# Design review: a helical minibinder against a CdiI immunity protein domain

The starting design was a 66-residue minibinder that laid two helices across a largely helical surface of its target, a CdiI immunity protein domain-containing protein from Actinomycetes. All structures and binding outcomes described here were computed, not measured.

Target sequence: MTDHGIALPHYRLHVVQAVVSLASPTWQREAWLDPDRFEDLDHVVHVLFDDFCDADNPLPWLGQCLRTEEEVELMARLGAAYGAAQDAMGAAADKAYLESPGWPAVIAAADRLAQVLVSNDHLGV

Starting binder sequence: SKTLAELEAELEEQLQIAYPIYNDFVEAAEGKGGEMQRKMIARLLEDLADPSEKIHILERQIKALQ

This is the structural model for those sequences.
């Protein structure tokens, strides 16, 4: 495992928060379904796919918001899991996503990536 | 309306709030698993909610000036 460093540390902060949110089904129900809260599924998806990383094409983010090739691979797996859920659910409301048959796979992929991200930030330079 | 310099100063202020929250979590989470880890993650997400929202809004405002 090679730590390529982080040129965009506040991007990484957003990315880790979004991944941890996707790994946390209790938080999703308490926050995303609460209309008074800022965070919802759309916010988290924009963080990971559009604004601070790109889970469909994470390799260019190595050395930016992602530290290691393992993080790149696990982000790609999370992107694929979410993509499958989106293909099935489309424009459905957040609650429908949380209840969908593909959602446990999204949570599992996010959980694995979250563990690696946090572990690498503990060990990182 | 705020200048770029004012927005960047506000962004730095929020990052100074957010980074210690995350760094404390990383240190405390070492070697934890299961129920304890889940509770620590819930606390992290609650503590980050306000600064994360402000950071996101500020970053959009800064991008709009560039």
């Amino acid at each position: 495992m090679t730590d390529h460093g982080i040129a965009l540390p506040h991007y990484r902060l957003h990315v880790v928060q979004a991944v941890v949110s996707l790994a946390s089904p209790t938080w999703q129900r308490e926050a995303w379904l609460d209309p008074d809260r800022f965070e919802d599924l759309d916010h988290v998806v924009h963080v990971l796919f559009d604004d601070f990383c790109d889970a469909d094409n994470p390799l260019p983010w190595l050395g930016q918001c992602l530290r290691t090739e393992e993080e790149v691979e696990l982000m790609a797996r999370l992107g694929a899991a979410y993509g499958a859920a989106q293909d099935a659910m489309g424009a459905a409301a957040d609650k429908a996503y949380l209840e969908s048959p593909g959602w446990p796979a999204v949570i599992a992929a996010a959980d694995r990536l979250a563990q690696v991200l946090v572990s690498n930030d503990h060990l990182g330079v | 309306s705020k200048t770029l310099a004012e927005l960047e100063a506000e962004l730095e202020e929020q990052l100074q709030i957010a980074y210690p929250i995350y760094n404390d979590f990383v240190e405390a989470a070492e070697g934890k698993g299961g129920e304890m880890q889940r509770k620590m993650i819930a606390r992290l997400l609650e503590d980050l909610a306000d600064p994360s929202e402000k950071i996101h809004i500020l970053e959009r405002q800064i991008k709009a000036l560039q």

The binder's first helix ran from target His10 and Leu13 to Val118, Asp121 and His122. Its second crossed target Val20, Trp27 and Gln17 and continued toward Phe38 and Phe52.

1. The first design put leucine in place of both Ala18 and Phe25, and proline in place of Glu59. Ala18 had grazed target Leu13, Phe25 had rested on target Val118, and Glu59 had touched target Phe52 and hydrogen-bonded to His10. The modelled interaction became much weaker than in the starting design. The binder shifted, its new leucines met target Leu13 and Gln17, and Pro59 made no lasting contact. Proline may have disrupted the second helix, though its effect was not isolated.

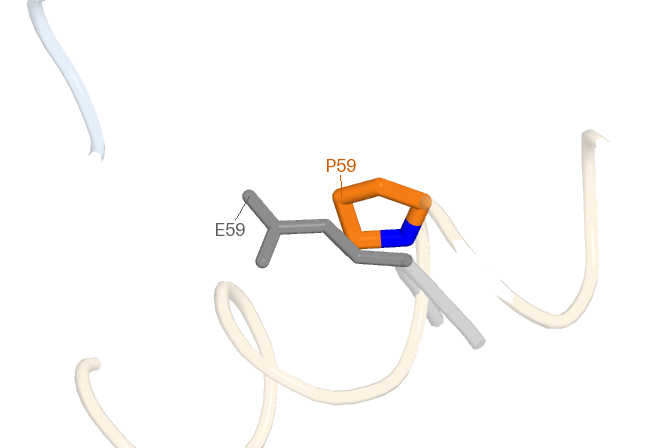
Proline in place of Glu59, with the old binder overlaid on the new pose; old side chains are gray, new ones orange, and target residues (none close enough here) blue. Each close-up shows one of several predicted models, with close polar atoms joined by dashes; the discussion ignores those that don't recur across predictions.

2. Again from the starting design, phenylalanine went in place of Leu15 and arginine in place of Glu46. Leu15 had touched target His10, while Glu46 had lain against target Trp27, paired with Arg37 but near the like-charged Glu30. The mutations were predicted to stabilize the complex greatly, and both were carried forward. Phe15 reached target Leu13 as well as His10, and Arg46 formed a salt bridge with target Glu30. Broader nonpolar contact, better charge matching or both could have been responsible.

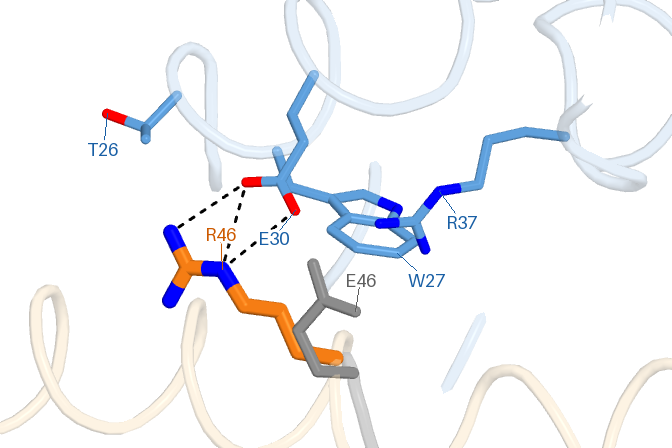
Arginine in place of Glu46, with target Thr26, Trp27, Glu30 and Arg37.

3. Next came valine in place of Tyr22, leucine in place of binder Glu30 and aspartate in place of Ala49. Tyr22 had contacted target Leu13, Val16 and Asp121, Glu30 had hydrogen-bonded to target His122, and Ala49 had skimmed target Trp27 and Arg37. Against the best design so far, this was computed to be highly unfavorable. Hydrogen bonds to target Asp121 and His122 disappeared, although Asp49 paired with target Arg37. The contacts did not single out a cause.

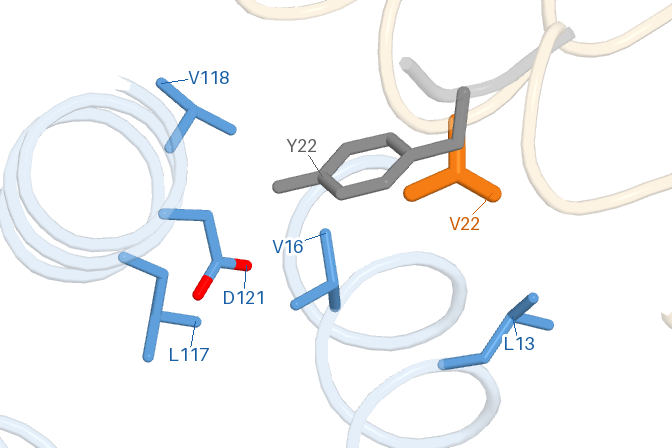
Valine in place of Tyr22, with target Leu13, Val16 and Asp121.

4. This design had serine in place of Ile55 and threonine in place of Glu59. Both old residues had touched target His14, and the glutamate also Phe52. Predicted binding stayed about level, and design 2 remained the base. Ser55 hydrogen-bonded to target His14 and Thr59 met target Tyr11 and Phe52, perhaps making up for what was lost.

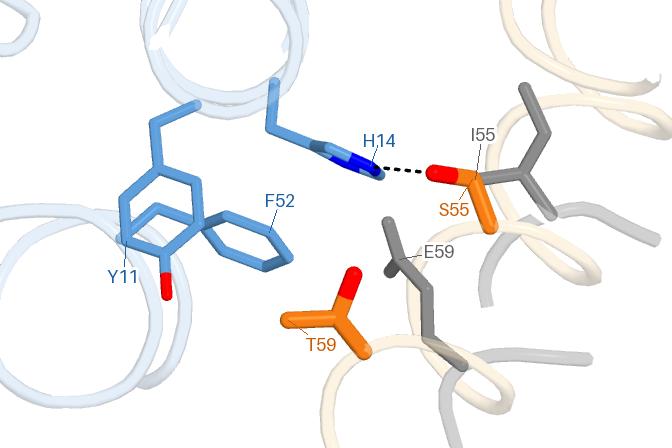
Threonine in place of Glu59 and serine in place of Ile55, with target Tyr11, His14 and Phe52.

5. Phenylalanine went in place of Tyr19, tryptophan in place of Gln37 and glutamine in place of Arg43. Tyr19 had hydrogen-bonded to target Pro9 and His10, Gln37 had scarcely reached target Gln115, and Arg43 had lacked a steady partner. The modelled interaction got stronger, making this the best design so far, with all three mutations kept. Trp37 lay across target Ala114, Gln115 and Val118 and hydrogen-bonded to Asp111. Phe19 rested against target Pro9, His10 and Leu13, while Gln43 stayed unengaged. The surface newly covered by the large indole ring was a plausible source of the gain.

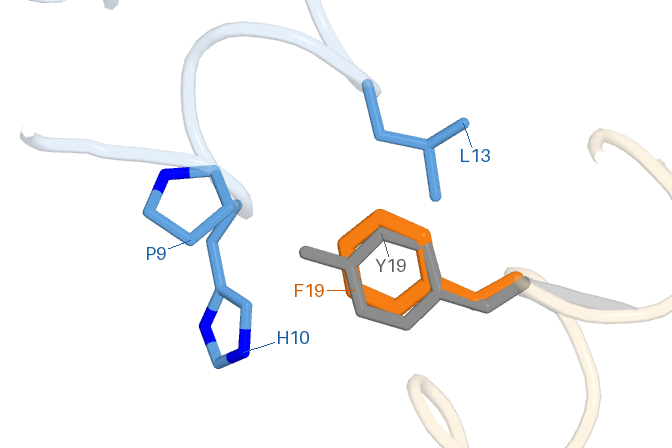
Phenylalanine in place of Tyr19, with target Pro9, His10 and Leu13.

6. The mutations were alanine in place of Phe15, phenylalanine in place of Trp37 and glycine in place of Ser52. Phe15 had covered target His10 and Leu13, Trp37 the patch around target Ala114, and Ser52 had hydrogen-bonded to target Gln17. Together they were predicted to destabilize the complex severely. Ala15 lost contact, Phe37 kept only target Ala114 and Gln115, and Gly52 hardly reached the surface. Shrinking these side chains probably uncovered useful surface, most completely at position 15.

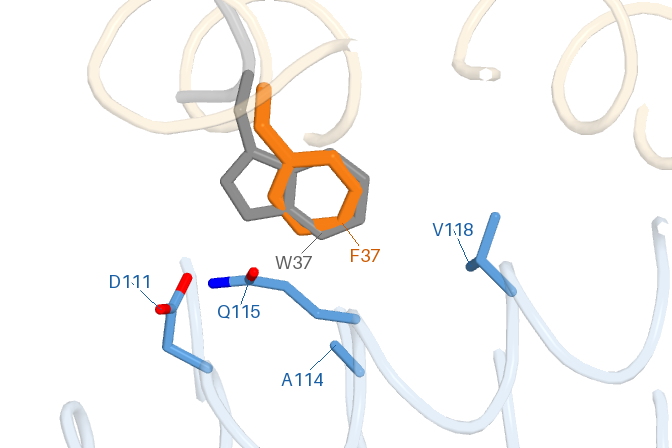
Phenylalanine in place of Trp37, with target Asp111, Ala114, Gln115 and Val118.

7. Glutamine in place of Leu45 was paired with leucine in place of Glu59. Leu45 had nestled among target Val20, Ser21 and Trp27, and Glu59 had contacted target His14 and Phe52. The modelled interaction got weaker. Gln45 hydrogen-bonded to target Ser21 and the Gln17 backbone, while Leu59 met target His10, Tyr11 and Phe52. The new bonds may not have repaid the cost of taking an amide out of water into a partly nonpolar site.

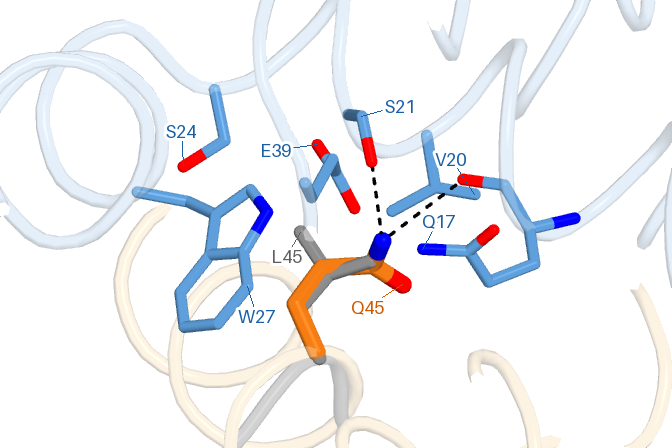
Glutamine in place of Leu45, with target Gln17, Val20, Ser21 and Trp27.

8. This design carried glutamate in place of Ser52 and leucine in place of Glu53. Both old residues had touched target Phe38, with the serine also bonded to target Gln17. Computed stability was essentially unchanged. Glu52 lost that hydrogen bond and approached the like-charged target Glu39, but both positions still met target Phe38, which may have sufficed.

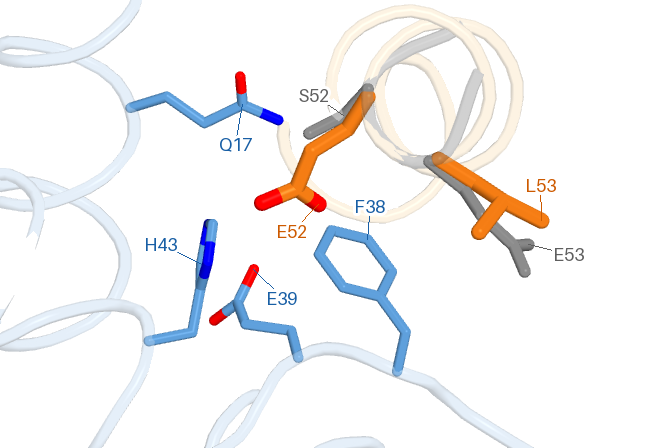
Glutamate in place of Ser52 and leucine in place of Glu53, with target Gln17, Phe38 and Glu39.

9. Leucine went in place of Ile41, which had touched target Val20, Ala23 and Ser24, and phenylalanine in place of Glu53, a neighbor of target Phe38. The pair was computed to be neutral. Leu41 retained target Val20 and Ala23, as expected of a conservative exchange, and Phe53 found no additional partner.

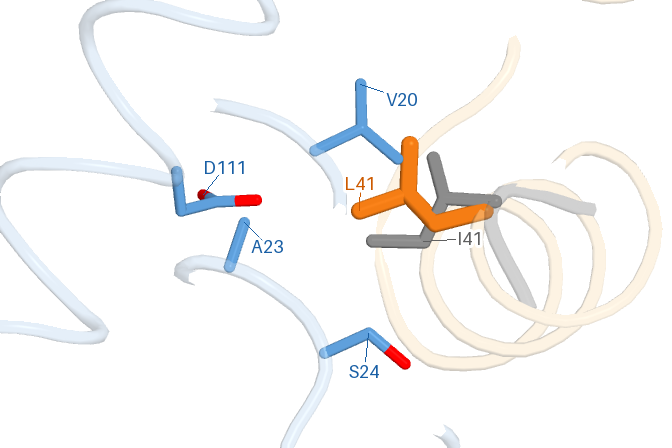
Leucine in place of Ile41, with target Val20, Ala23 and Ser24.

10. Tyrosine in place of Leu45 came with valine in place of Ser52. The leucine had sat against target Val20, Ser21 and Trp27, and the serine against target Gln17 and Phe38. A much weaker modelled interaction resulted. Tyr45 hydrogen-bonded to target Gln17, Trp27 and Glu39 but left Val20, and Val52 touched target Gln17 without bonding. Neighboring binder residues lost contacts, suggesting that the ring was too bulky for the site.

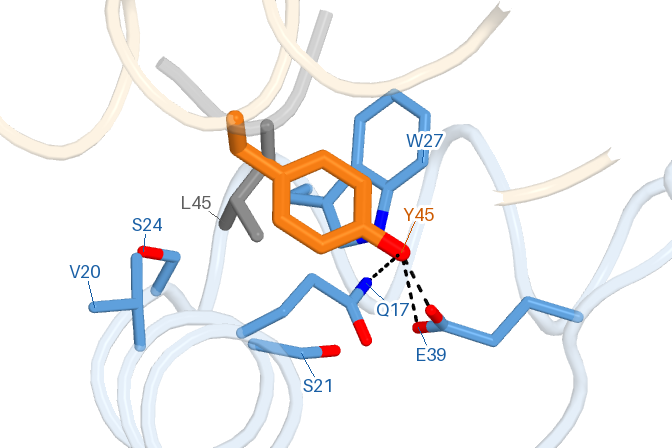
Tyrosine in place of Leu45, with target Gln17, Val20, Trp27 and Glu39.

11. The binder received histidine in place of Glu30 and aspartate in place of both Gly34 and Ala42. Glu30 had hydrogen-bonded to target His122, Gly34 had no regular partner, and Ala42 had touched target Thr26. Predicted binding held steady. His30 preserved the bond, Asp34 stayed free, and Asp42 added a bond to target Ser24, possibly worth little more than one to water.

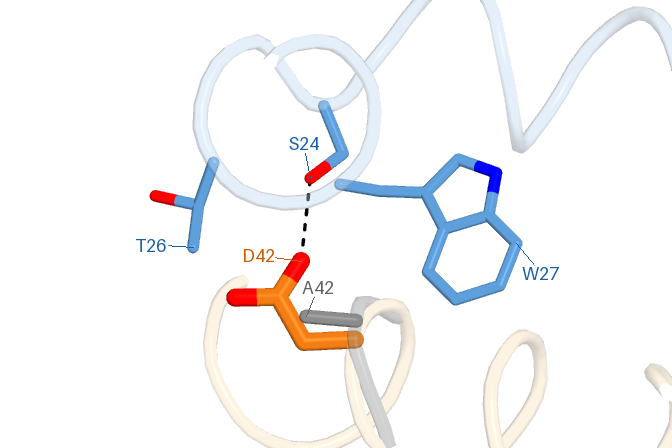
Aspartate in place of Ala42, with target Ser24, Thr26 and Trp27.

12. Methionine went in place of Phe19 and phenylalanine in place of Trp37. Phe19 had covered target Pro9, His10 and Leu13, and Trp37 had reached from target Asp111 to Val118. The modelled interaction was about as strong as before. Met19 kept only target Leu13, and Phe37 target Ala114 and Gln115. Sizable nonpolar side chains apparently sufficed, even without the tryptophan's hydrogen bond.

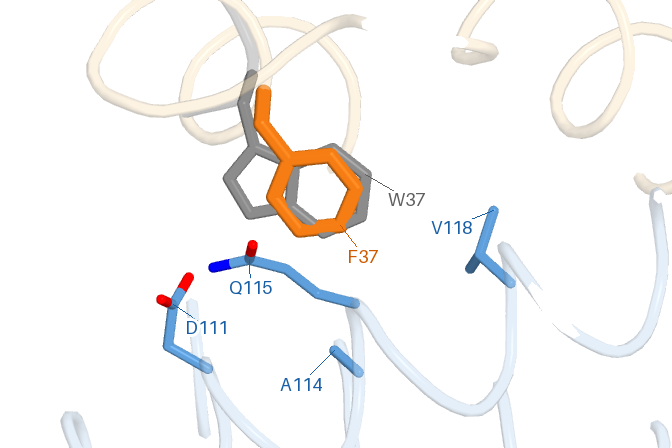
Phenylalanine in place of Trp37, with target Asp111, Ala114, Gln115 and Val118.

13. This design had arginine in place of Ile41, previously against target Val20, Ala23 and Ser24, and leucine in place of Ser52, previously bonded to target Gln17. It was computed to be neither favorable nor unfavorable. Arg41 formed a salt bridge with target Asp111 and hydrogen bonds with Ala23 and Ser24, while Leu52 made only glancing contact. Arginine's hydrocarbon stem probably stood in for isoleucine, since target Val20 and Ala23 stayed covered.

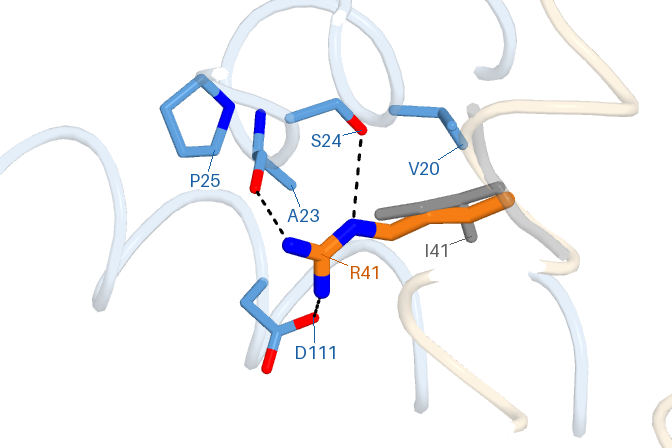
Arginine in place of Ile41, with target Val20, Ala23, Ser24 and Asp111.

14. Leucine went in place of Phe15, tryptophan in place of Ala18 and asparagine in place of Trp37. Phe15 had spanned target His10 and Leu13, Ala18 had brushed target Leu13, and Trp37 had covered the target's Ala114 patch. The combination was predicted to destabilize the complex. Leu15 touched only target His10 and Asn37 disengaged, while Trp18 met target Leu13 and hydrogen-bonded to Gln17. The added ring seemingly could not make up for the two removed.

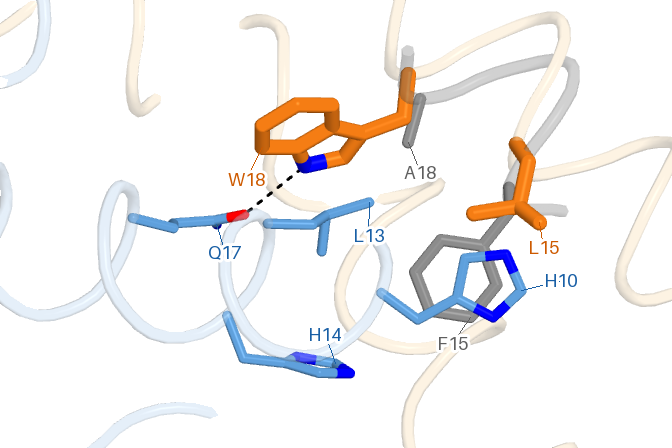
Leucine in place of Phe15 and tryptophan in place of Ala18, with target His10, Leu13 and Gln17.

15. Alanine in place of Tyr22 accompanied glutamine in place of binder Glu30. The old residues had hydrogen-bonded to target Asp121 and His122, respectively, and the tyrosine had also covered target Leu13 and Val16. Computed stability hardly moved. Both bonds vanished, but binder Val26 reached target Val118 and binder Glu27 bonded to target His122, perhaps compensating. Losing the tyrosine was therefore unlikely to explain design 3 alone.

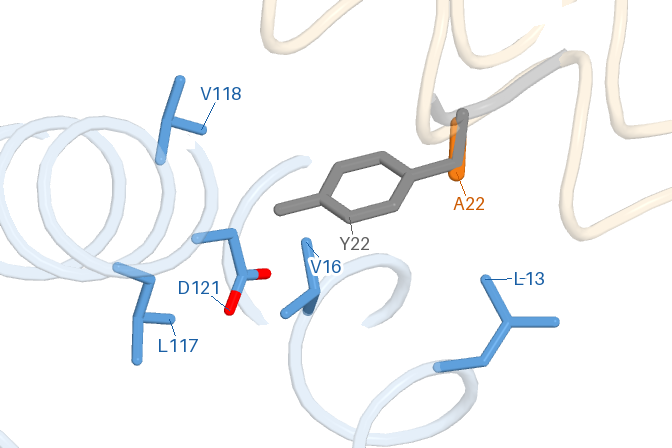
Alanine in place of Tyr22, with target Leu13, Val16, Val118 and Asp121.

16. Glutamate went in place of Arg46, the salt-bridge partner of target Glu30, and glycine in place of Ser52, which had bonded to target Gln17. No appreciable change in binding was predicted. Glu46 paired with target Arg37 instead, and Gly52 made little contact. Either charge could find a partner at position 46, pointing to Phe15 as the likelier source of the gain in design 2.

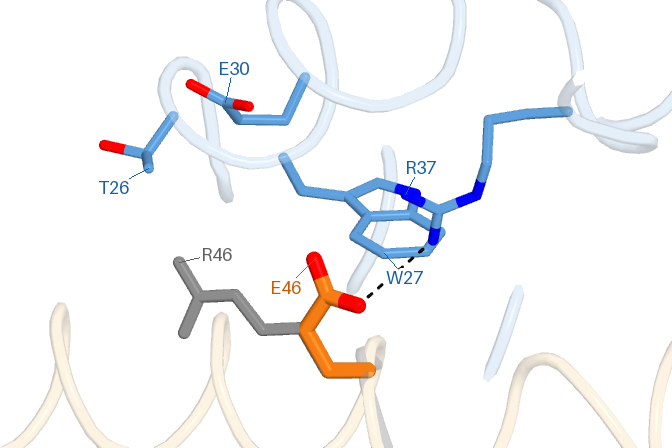
Glutamate in place of Arg46, with target Trp27, Glu30 and Arg37.

17. The mutations were serine in place of Glu53 and tryptophan in place of His56. Both old residues had leaned on target Phe38, and the histidine also on target His43. The modelled interaction remained comparable. Both replacements touched only target Phe38, suggesting that this area was indifferent to side-chain size.

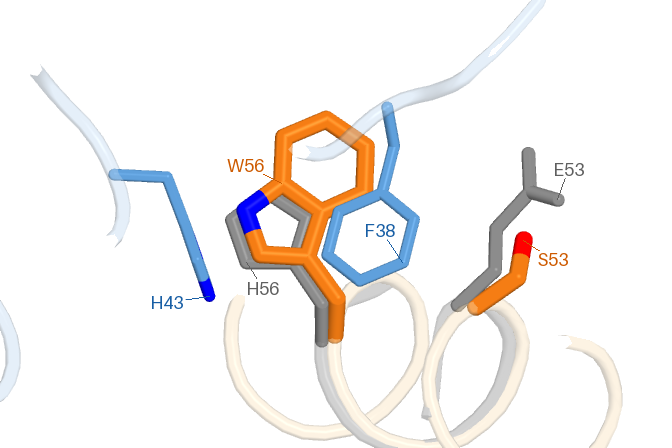
Tryptophan in place of His56 and serine in place of Glu53, with target Phe38 and His43.

18. Tyrosine went in place of Phe19, methionine in place of Ile41 and isoleucine in place of Ala49. Phe19 had contacted target Pro9, His10 and Leu13, Ile41 had met target Val20, Ala23 and Ser24, and Ala49 had made only faint contacts. The effect was computed to be neutral. Tyr19 regained its hydrogen bonds, Met41 kept target Val20 and Ala23, and Ile49 reached target Trp27 and Arg37. With either ring tolerated at position 19, Trp37 looked the likeliest contributor in design 5.

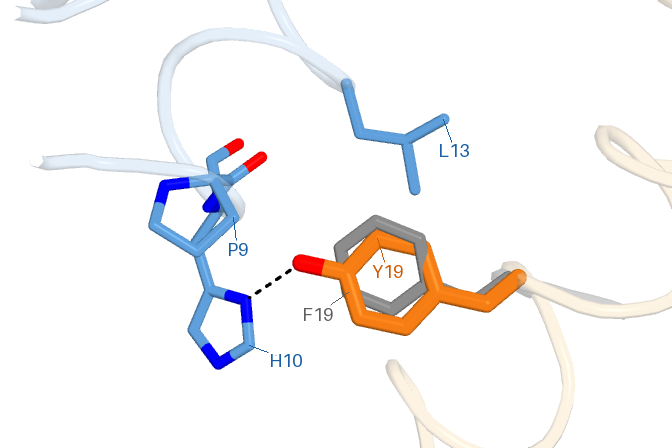
Tyrosine in place of Phe19, with target Pro9, His10 and Leu13.

Design 5 was the best overall, with a confidently modelled interface and much stronger predicted binding than the start. It carried Phe15 and Arg46 from design 2, plus Phe19, Trp37 and Gln43.

Final binder sequence: SKTLAELEAELEEQFQIAFPIYNDFVEAAEGKGGEMWRKMIAQLLRDLADPSEKIHILERQIKALQ

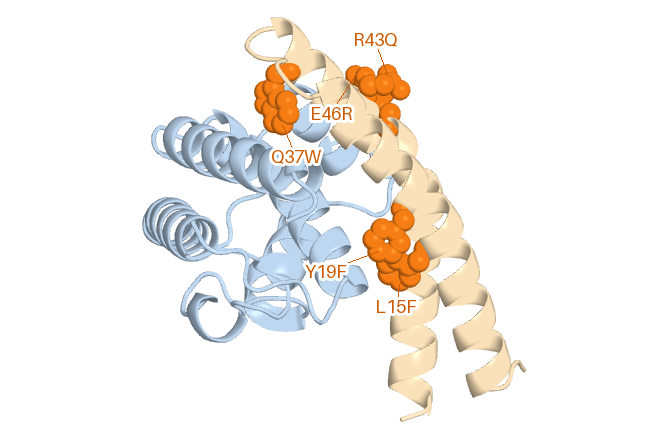
The final complex, with the target pale blue, the binder pale orange and side chains that differ from the start as orange spheres.

Because mutations always came in groups, the role of each position is an inference. The predictions favored three main anchors on the binder: phenylalanine at 15 over target His10 and Leu13, an aromatic ring at 37 against target Ala114 and Gln115, and leucine at 45 among target Val20, Ser21 and Trp27. Binder positions 19 and 41 accepted several side chains with substantial nonpolar surface, 46 took either charge, and 52 and 53 were permissive. The predictions disfavored designs with smaller, nonaromatic residues at 15 or 37, glutamine or tyrosine at 45, or proline in the second helix, as well as the combination of Val22, Leu30 and Asp49. Overall, they favored well-fitted nonpolar contact at the anchors over extra hydrogen bonds or salt bridges.